Mutating a helical minibinder against a PadR family regulator

The target was a PadR family transcriptional regulator from Actinomycetes, possibly a single domain of the full protein. The site ran across a helical surface and neighboring strands to an arginine-rich loop, and a 70-residue minibinder lay against it with its first and third helices.

Target sequence: MTTPTQAVLRVLLDGPEREHYGLELGTQAGLPSGTLYPILARLEQAGWVESRWEDPETHVHEGRPRRRYYRITPDGAEQSRAAIARAQRRRPVPGRLLRPGPVTGGGS

Starting binder sequence: SSEKEEIAAHIEDMIEELERYYRYDRRANRRIERIKRVLARVKRSGSDDFSEVFDLLQAFEEEMERLRRQ

Predicted starting complex, target first:
């Protein structure tokens, strides 16, 4: 998983039930549109992201073109969390990180 | 269809919405036509790099928003 793709997924995961306008996603992920939209297309192809056009009447009242909105799917959220966790494990993680501490020691 | 064809179709949907919205704005339409020519060039090539097309779309939206604010 590339760093730009991870940035996009982190933004989507922060609000998984929210729909995101593409320019807002790019700003939040720190990516130009030329990088952002191919990532969204690949994620949509994989079924991790879905998109829709906003209702026609909404944009008329706001005086702008219709926007396309993106949202992470339930499968995408699950897969993204796993992929991000896997990327973090590639950095050397001391065995102590896996220690169930007092917090998980509600059972220890 | 291939990933290239799907991305191109997505861009075409975005462009169609802009053409519909700006149908009476000659300056906007000239810029949209330029973006369409760049898209056509990428579609004809062996490249699937649509970065320039997306950057042009963003620049267009930013400029139209700037004009609306003044």
């Amino acid at each position: 998983m590339t760093t730009p793709t991870q940035a996009v997924l982190r933004v989507l995961l922060d609000g998984p039930e929210r729909e995101h306008y593409g320019l807002e996603l790019g700003t939040q992920a720190g990516l130009p549109s030329g990088t952002l939209y191919p990532i969204l297309a690949r994620l949509e192809q994989a079924g991790w992201v879905e998109s829709r056009w906003e209702d026609p009447e909404t944009h008329v009242h706001e005086g702008r073109p219709r926007r396309r909105y993106y949202r992470i799917t339930p499968d995408g959220a699950e897969q993204s969390r796993a992929a991000i966790a896997r990327a973090q494990r590639r950095r050397p993680v001391p065995g102590r990180l896996l220690r169930p501490g007092p917090v998980t020691g509600g059972g220890s | 269809s291939s990933e290239k064809e799907e991305i191109a179709a997505h861009i075409e949907d975005m462009i169609e919405e802009l053409e519909r919205y700006y149908r009476y704005d000659r300056r906007a339409n000239r810029r949209i036509e330029r973006i369409k020519r760049v898209l056509a060039r990428v579609k004809r090539s062996g490249s699937d790099d649509f970065s320039e097309v997306f950057d042009l779309l963003q620049a267009f939206e930013e400029e139209m928003e700037r004009l609306r604010r003044q």

No experiment was done, so every structure and every effect on binding below was a model's prediction. Each mutant was made from the best binder so far, called the reference, and compared with it.

E17→D ranked worse than the starting design. The binder's glutamate, on helix 1, had rested against target W53 and R66 and hydrogen bonded to the R66 backbone. The mutant could not be placed reliably, so its contacts were unknown. Aspartate keeps the charge but is one carbon shorter, and may have lacked the reach.

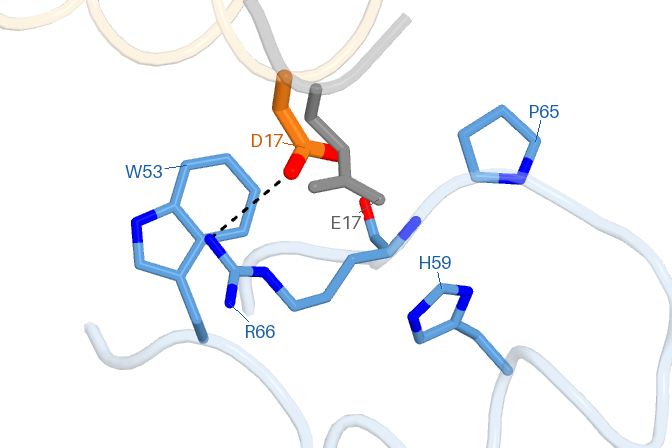
E17→D near target W53, H59, P65 and R66, with the old side chain gray, the new one orange and target residues blue. These views use one predicted model apiece and draw its polar contacts as dashes; the discussion ignores those that don't recur across predictions.

E17→W was predicted to bind far more weakly. Again no dependable pose emerged. A rigid double ring may have been hard to fit where the slender glutamate had lain against target W53 and R66.

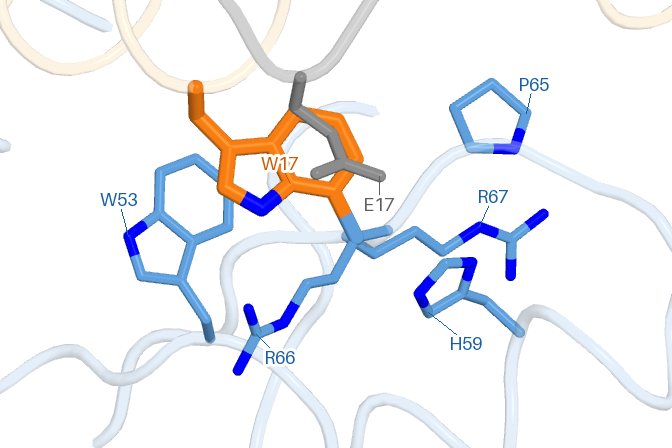
E17→W beside target W53, H59, P65, R66 and R67.

Y21→D was expected to be a much weaker binder. The tyrosine, further along helix 1, had leaned on H59, R64 and P65 of the target and hydrogen bonded to the backbone of G63 and R64. The mutant's placement was uncertain, but a small acid plausibly could not replace that broad ring surface, even beside an arginine-rich loop.

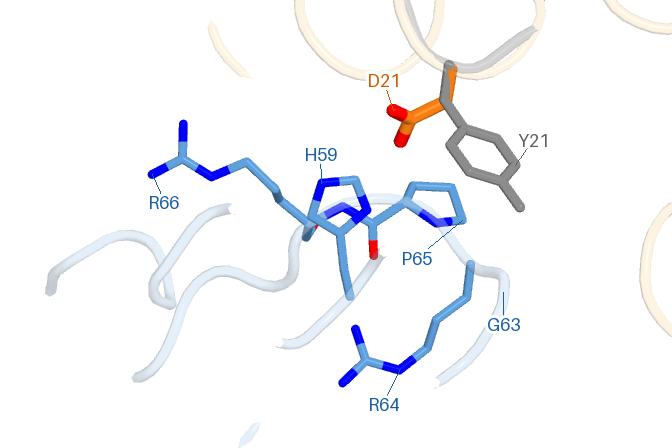
Y21→D, overlaid on the earlier design's pose, with target H59, G63, R64, P65 and R66.

E3→R + Y21→H + Y22→W ranked worse. In the reference, binder E3 had touched target R42 and Q45, while both tyrosines had met target P65. Arginine might have been repelled by R42, and the altered rings might have fitted the loop less well, but with three changes and no trustworthy pose the cause stayed open.

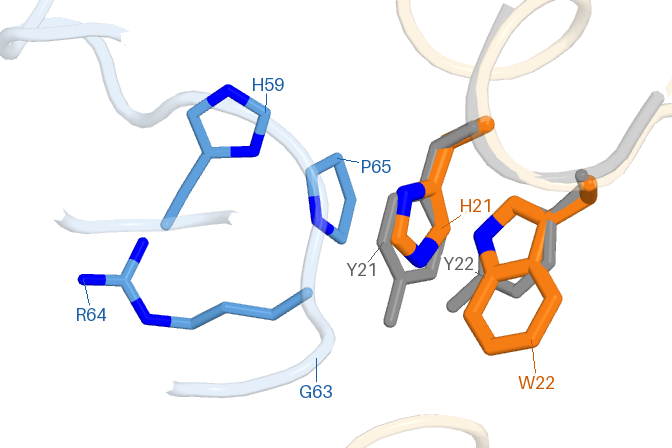
Y21→H and Y22→W near target H59, G63, R64 and P65.

Q58→E was predicted to be harmless, though no improvement. On helix 3, glutamate kept the glutamine's contact with target L23 and S33 and a hydrogen bond to S33, but lost the bond to that residue's backbone. Binder R20 also came near the like-charged target R66. The similar shape apparently preserved enough, and the reference kept Q58.

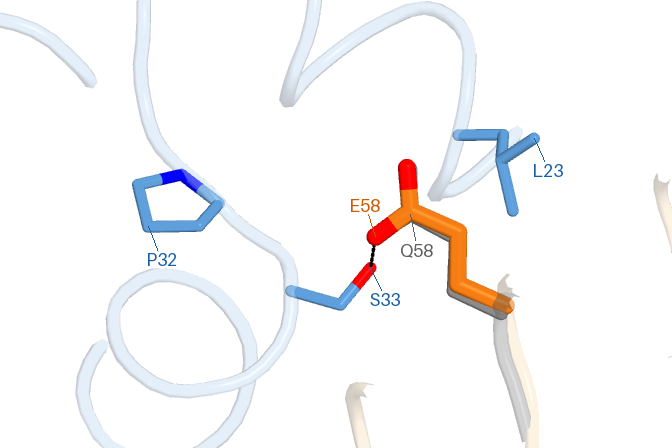
Q58→E with target L23, P32 and S33.

R20→E ranked about level with the reference and was not kept. The arginine's hydrogen bond to target H59 disappeared, and glutamate found no lasting partner. Nearby, binder E17 traded its backbone hydrogen bond with target R66 for a salt bridge. Either the H59 bond mattered little or the changes offset each other.

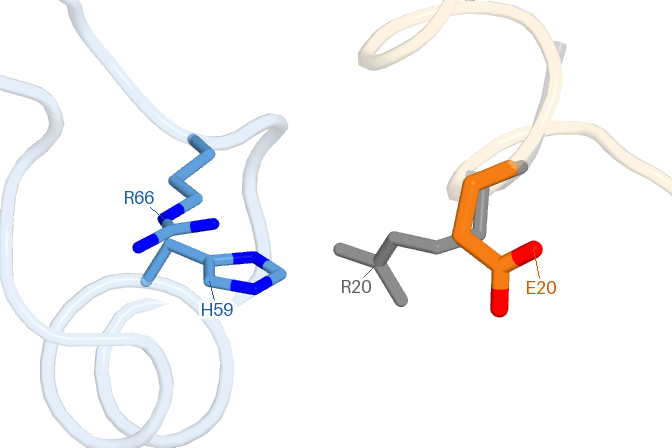
R20→E near target H59 and R66.

With I7→L, the modelled interface improved greatly. Isoleucine had sat against target A41, whereas leucine lay on P38, and binder H10 gained contact with target Y37. The two side chains are equal in size, but leucine branches further from the backbone and is more at home in a helix, which may have seated helix 1 better. This mutant became the reference.

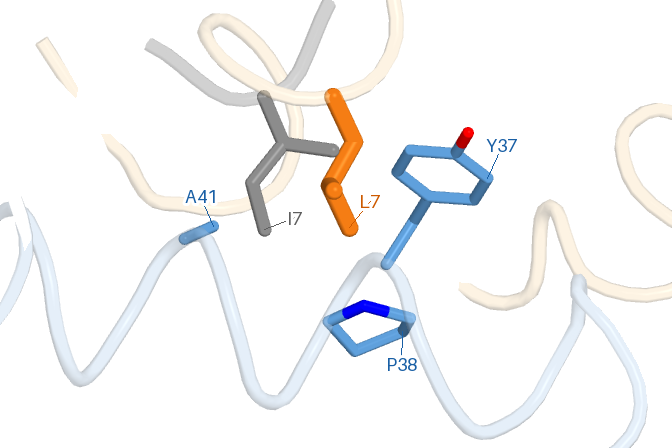
I7→L against target Y37, P38 and A41.

F54→M was predicted to be harmful. Methionine on helix 3 touched the same target residues as phenylalanine had, S33, G34 and Y37, so the contacts alone did not explain the loss. A flat, rigid ring may have covered the surface around the glycine better than a flexible chain.

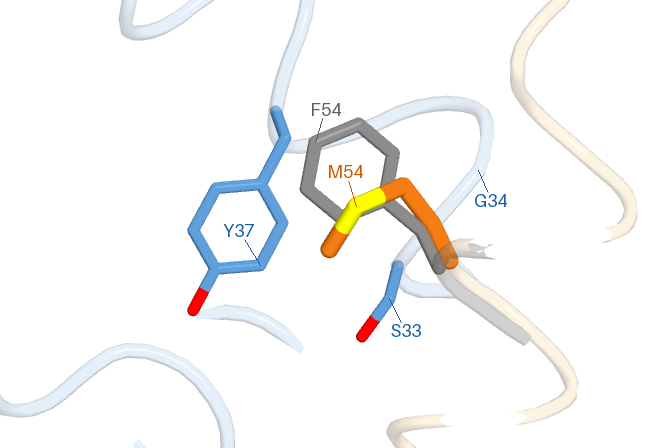
F54→M over target S33, G34 and Y37.

Y21→W was expected to be a stronger binder. In the current reference, tyrosine had lain along target G63, R64 and P65, with hydrogen bonds to the loop backbone. Tryptophan gave up those bonds but covered the same residues and reached H59 and V60 as well. Wider nonpolar contact seemed to be worth more here than the hydroxyl, and W21 joined L7 in the reference.

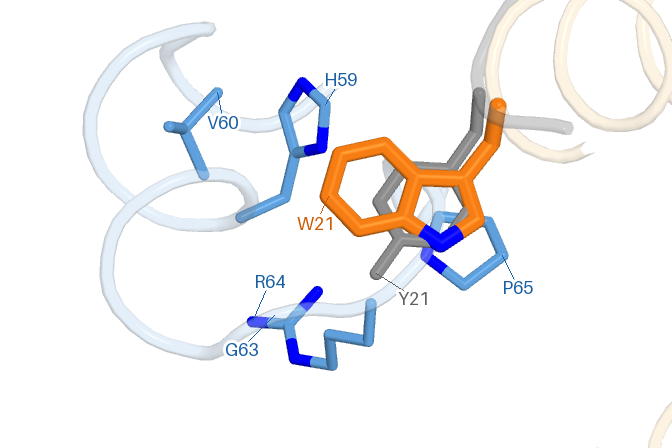
Y21→W with target H59, V60, G63, R64 and P65.

L7→M ranked far worse. Leucine had been seated on target Y37 and P38, but methionine only grazed those residues and A41. Binder E3 also lost its contact and salt bridge with target R42. Being hydrophobic was apparently insufficient without leucine's compact, branched tip.

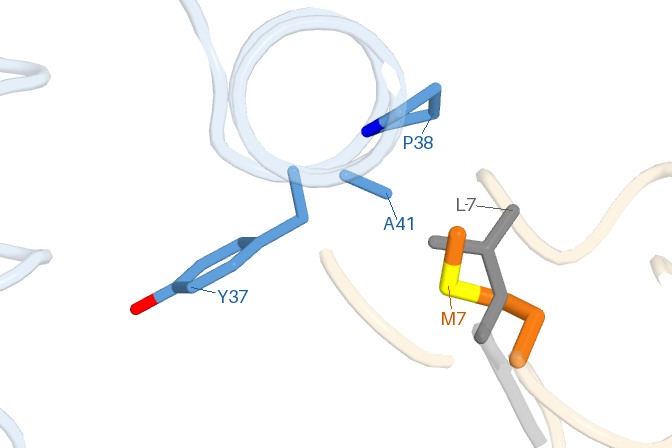
L7→M near target Y37, P38 and A41.

After L7→E, the modelled interface deteriorated sharply. Glutamate merely brushed target P38, and the salt bridge from binder E3 to target R42 was again missing. A carboxylate probably paid a price for leaving water to face a largely nonpolar patch.

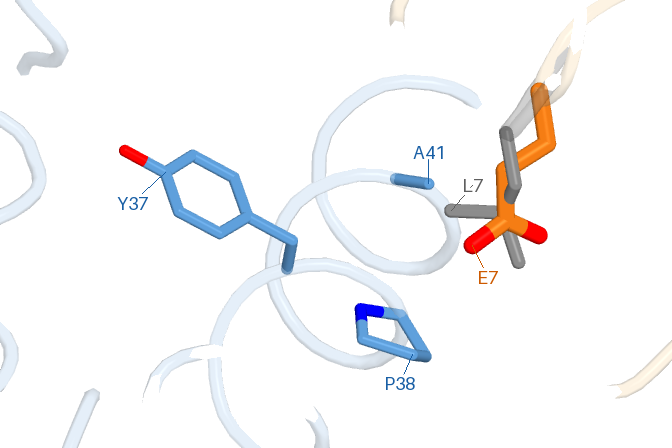
L7→E near target Y37, P38 and A41.

E17→M was predicted to bind about as tightly as the reference. Methionine stayed against target W53 and R66 without the salt bridge that glutamate had made to R66, and binder L7 slipped off target Y37. Together with the aspartate and tryptophan mutants, this suggested that a fairly long, slim side chain mattered more than charge at position 17. E17 was retained.

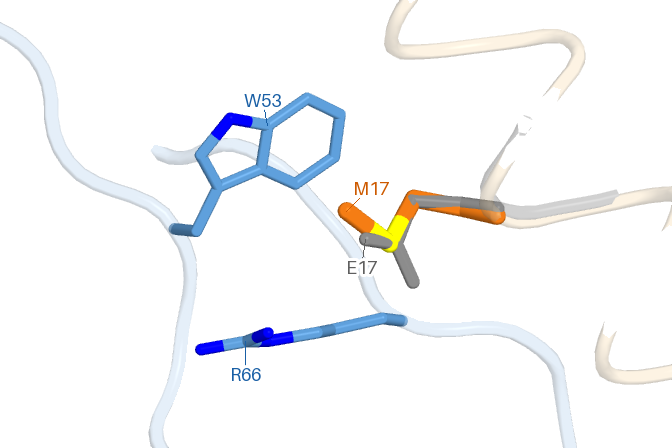
E17→M alongside target W53 and R66.

E65→Y was expected to be a weaker binder. The glutamate, late in helix 3, had formed a salt bridge with target R67, and tyrosine made no persistent contact. Binder R68 moved away from target R64 and R67, and binder L7 lost target Y37. An acid likely helped this positively charged end of the helix sit beside the basic loop.

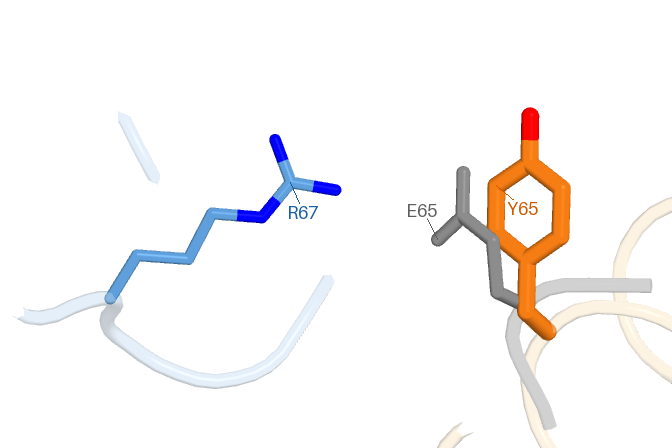
E65→Y near target R67.

E6→K + H10→M + D55→N was predicted to bind more tightly. Binder E6 had scarcely reached target A41, whereas lysine lay along A41, E44 and Q45 and formed a salt bridge with E44. Methionine at position 10 kept the contact with target Y37 but lost histidine's hydrogen bond to target Y70. Asparagine at 55 bonded to the target G34 backbone just as aspartate had, and binder L7 lost contact with Y37. The new charge pair was an attractive explanation, but none of these mutations was tested alone. All three entered the reference.

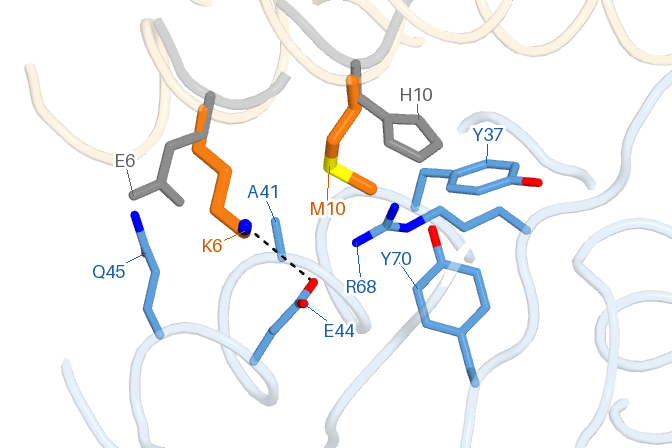
E6→K and H10→M with target Y37, A41, E44, Q45, R68 and Y70.

W21→Y + F54→Q + E62→K ranked far worse. The mutations removed the tryptophan spread over the target loop, the phenylalanine on target S33 and Y37, and a glutamate touching target L23. The resulting pose was too uncertain to read. Replacing F54 and having tyrosine rather than tryptophan at 21 had each been unfavorable before, so both anchors may have suffered, while the part played by K62 was unknown.

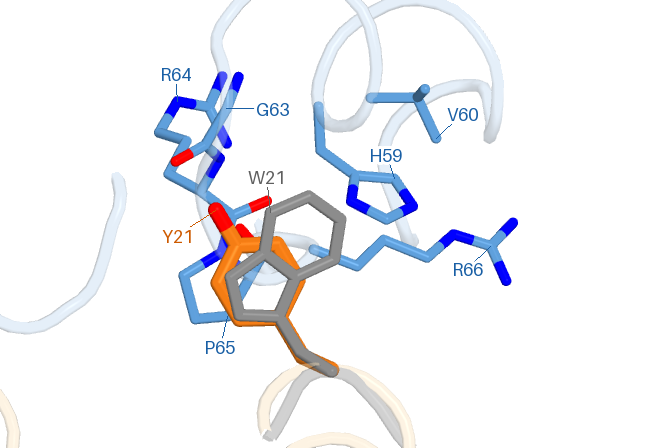
W21→Y, overlaid on the earlier design's pose, with target H59, V60, G63, R64, P65 and R66.

L7→F + N55→D + R68→Y was predicted to be very harmful. Phenylalanine touched target A41 as well as P38, and aspartate kept the bond to the G34 backbone. Tyrosine at 68 held none of the arginine's contacts, which had included target R64 and a hydrogen bond to the target E62 backbone. Binder E3 came off target R42, and binder K6 off A41 and E44. New links from binder E17 to target R66 and from binder E61 to target Y21 did not compensate. The larger ring may have displaced the start of helix 1, although its effect could not be separated from the others.

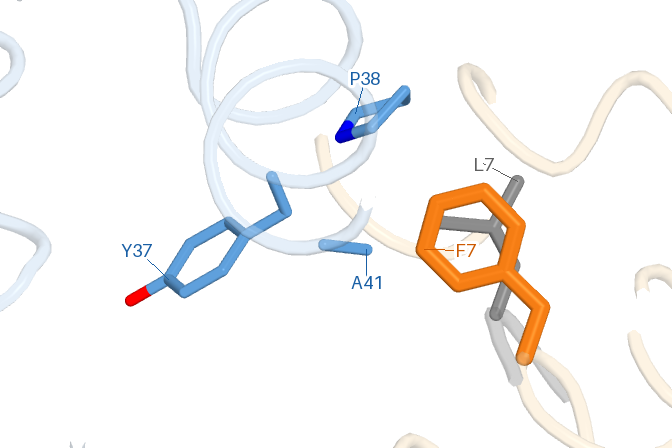
L7→F against target Y37, P38 and A41.

The modelled interface deteriorated badly with K6→D + W21→T + E62→W. Aspartate lost the salt bridge to target E44 and only skimmed Q45. Threonine kept target R64 and P65 but no longer reached H59, V60 or G63, and tryptophan at 62 left target L23 without settling elsewhere. Binder E61 gained a hydrogen bond to target Y21, but every mutated position had lost contact, and any of them could have contributed.

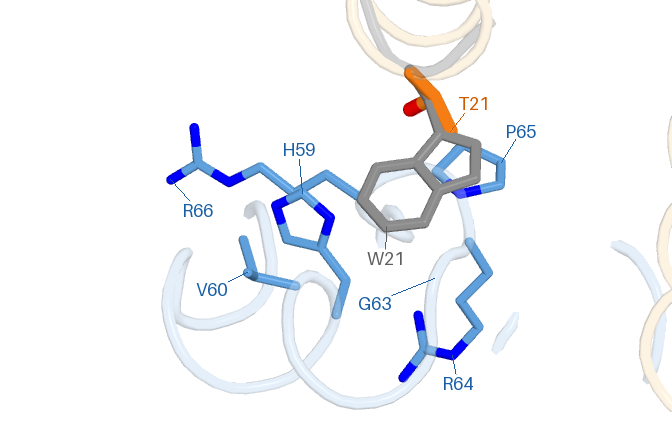
W21→T with target H59, V60, G63, R64, P65 and R66.

M14→E + E17→F + L18→I was expected to be a far weaker binder. Position 14 lost target Y37 and hardly touched W53. Phenylalanine at 17 left W53 for target H59 and P65 while keeping R66, and isoleucine at 18 lost leucine's hold on P65. Binder K6 also lost target A41 and E44, although on helix 3, S51 gained a bond to the target G34 backbone and F54 reached P38. A new charge and altered shapes along one face may together have shifted helix 1.

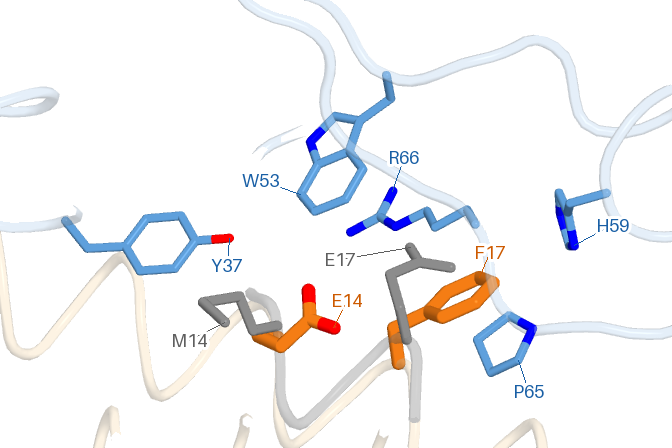
E17→F and M14→E with target Y37, W53, H59, P65 and R66.

The best design overall carried E6→K + I7→L + H10→M + Y21→W + D55→N. It ranked far better than the start, and its interface was modelled with confidence.

Final binder sequence: SSEKEKLAAMIEDMIEELERWYRYDRRANRRIERIKRVLARVKRSGSDDFSEVFNLLQAFEEEMERLRRQ

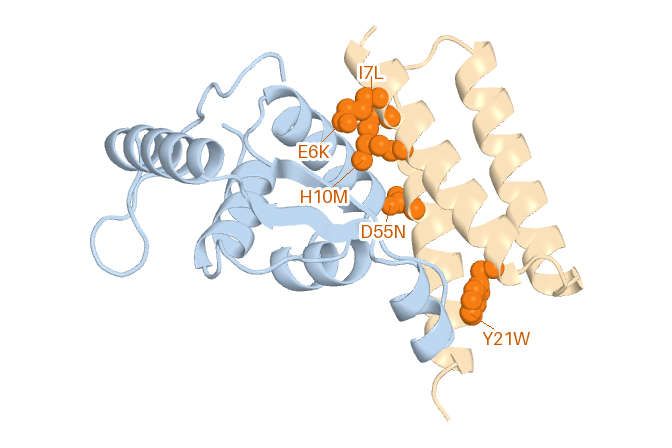
The whole final complex, with the target pale blue, the binder pale orange and the side chains that differ from the start as orange spheres.

For this target, the predictions favored well-shaped hydrophobic side chains at three binder positions: leucine at 7 on target P38, tryptophan at 21 across the target stretch from H59 to P65, and phenylalanine at 54 on target S33 and Y37. Position 17 suited a slim chain long enough to lie on target W53 and R66, either glutamate or methionine. Binder M10 and M14 on target Y37, and binder L18 and Y22 on target P65, filled out the interface but were never varied alone.

Around that core, the predictions favored an acid at binder position 65 near target R67. K6 facing target E44 was supported only as part of a group, together with M10 and N55. Binder positions 20 and 58 tolerated glutamate. The changes to avoid were isoleucine, methionine or glutamate at 7, aspartate or tryptophan at 17, a small acid at 21, methionine at 54 and tyrosine at 65.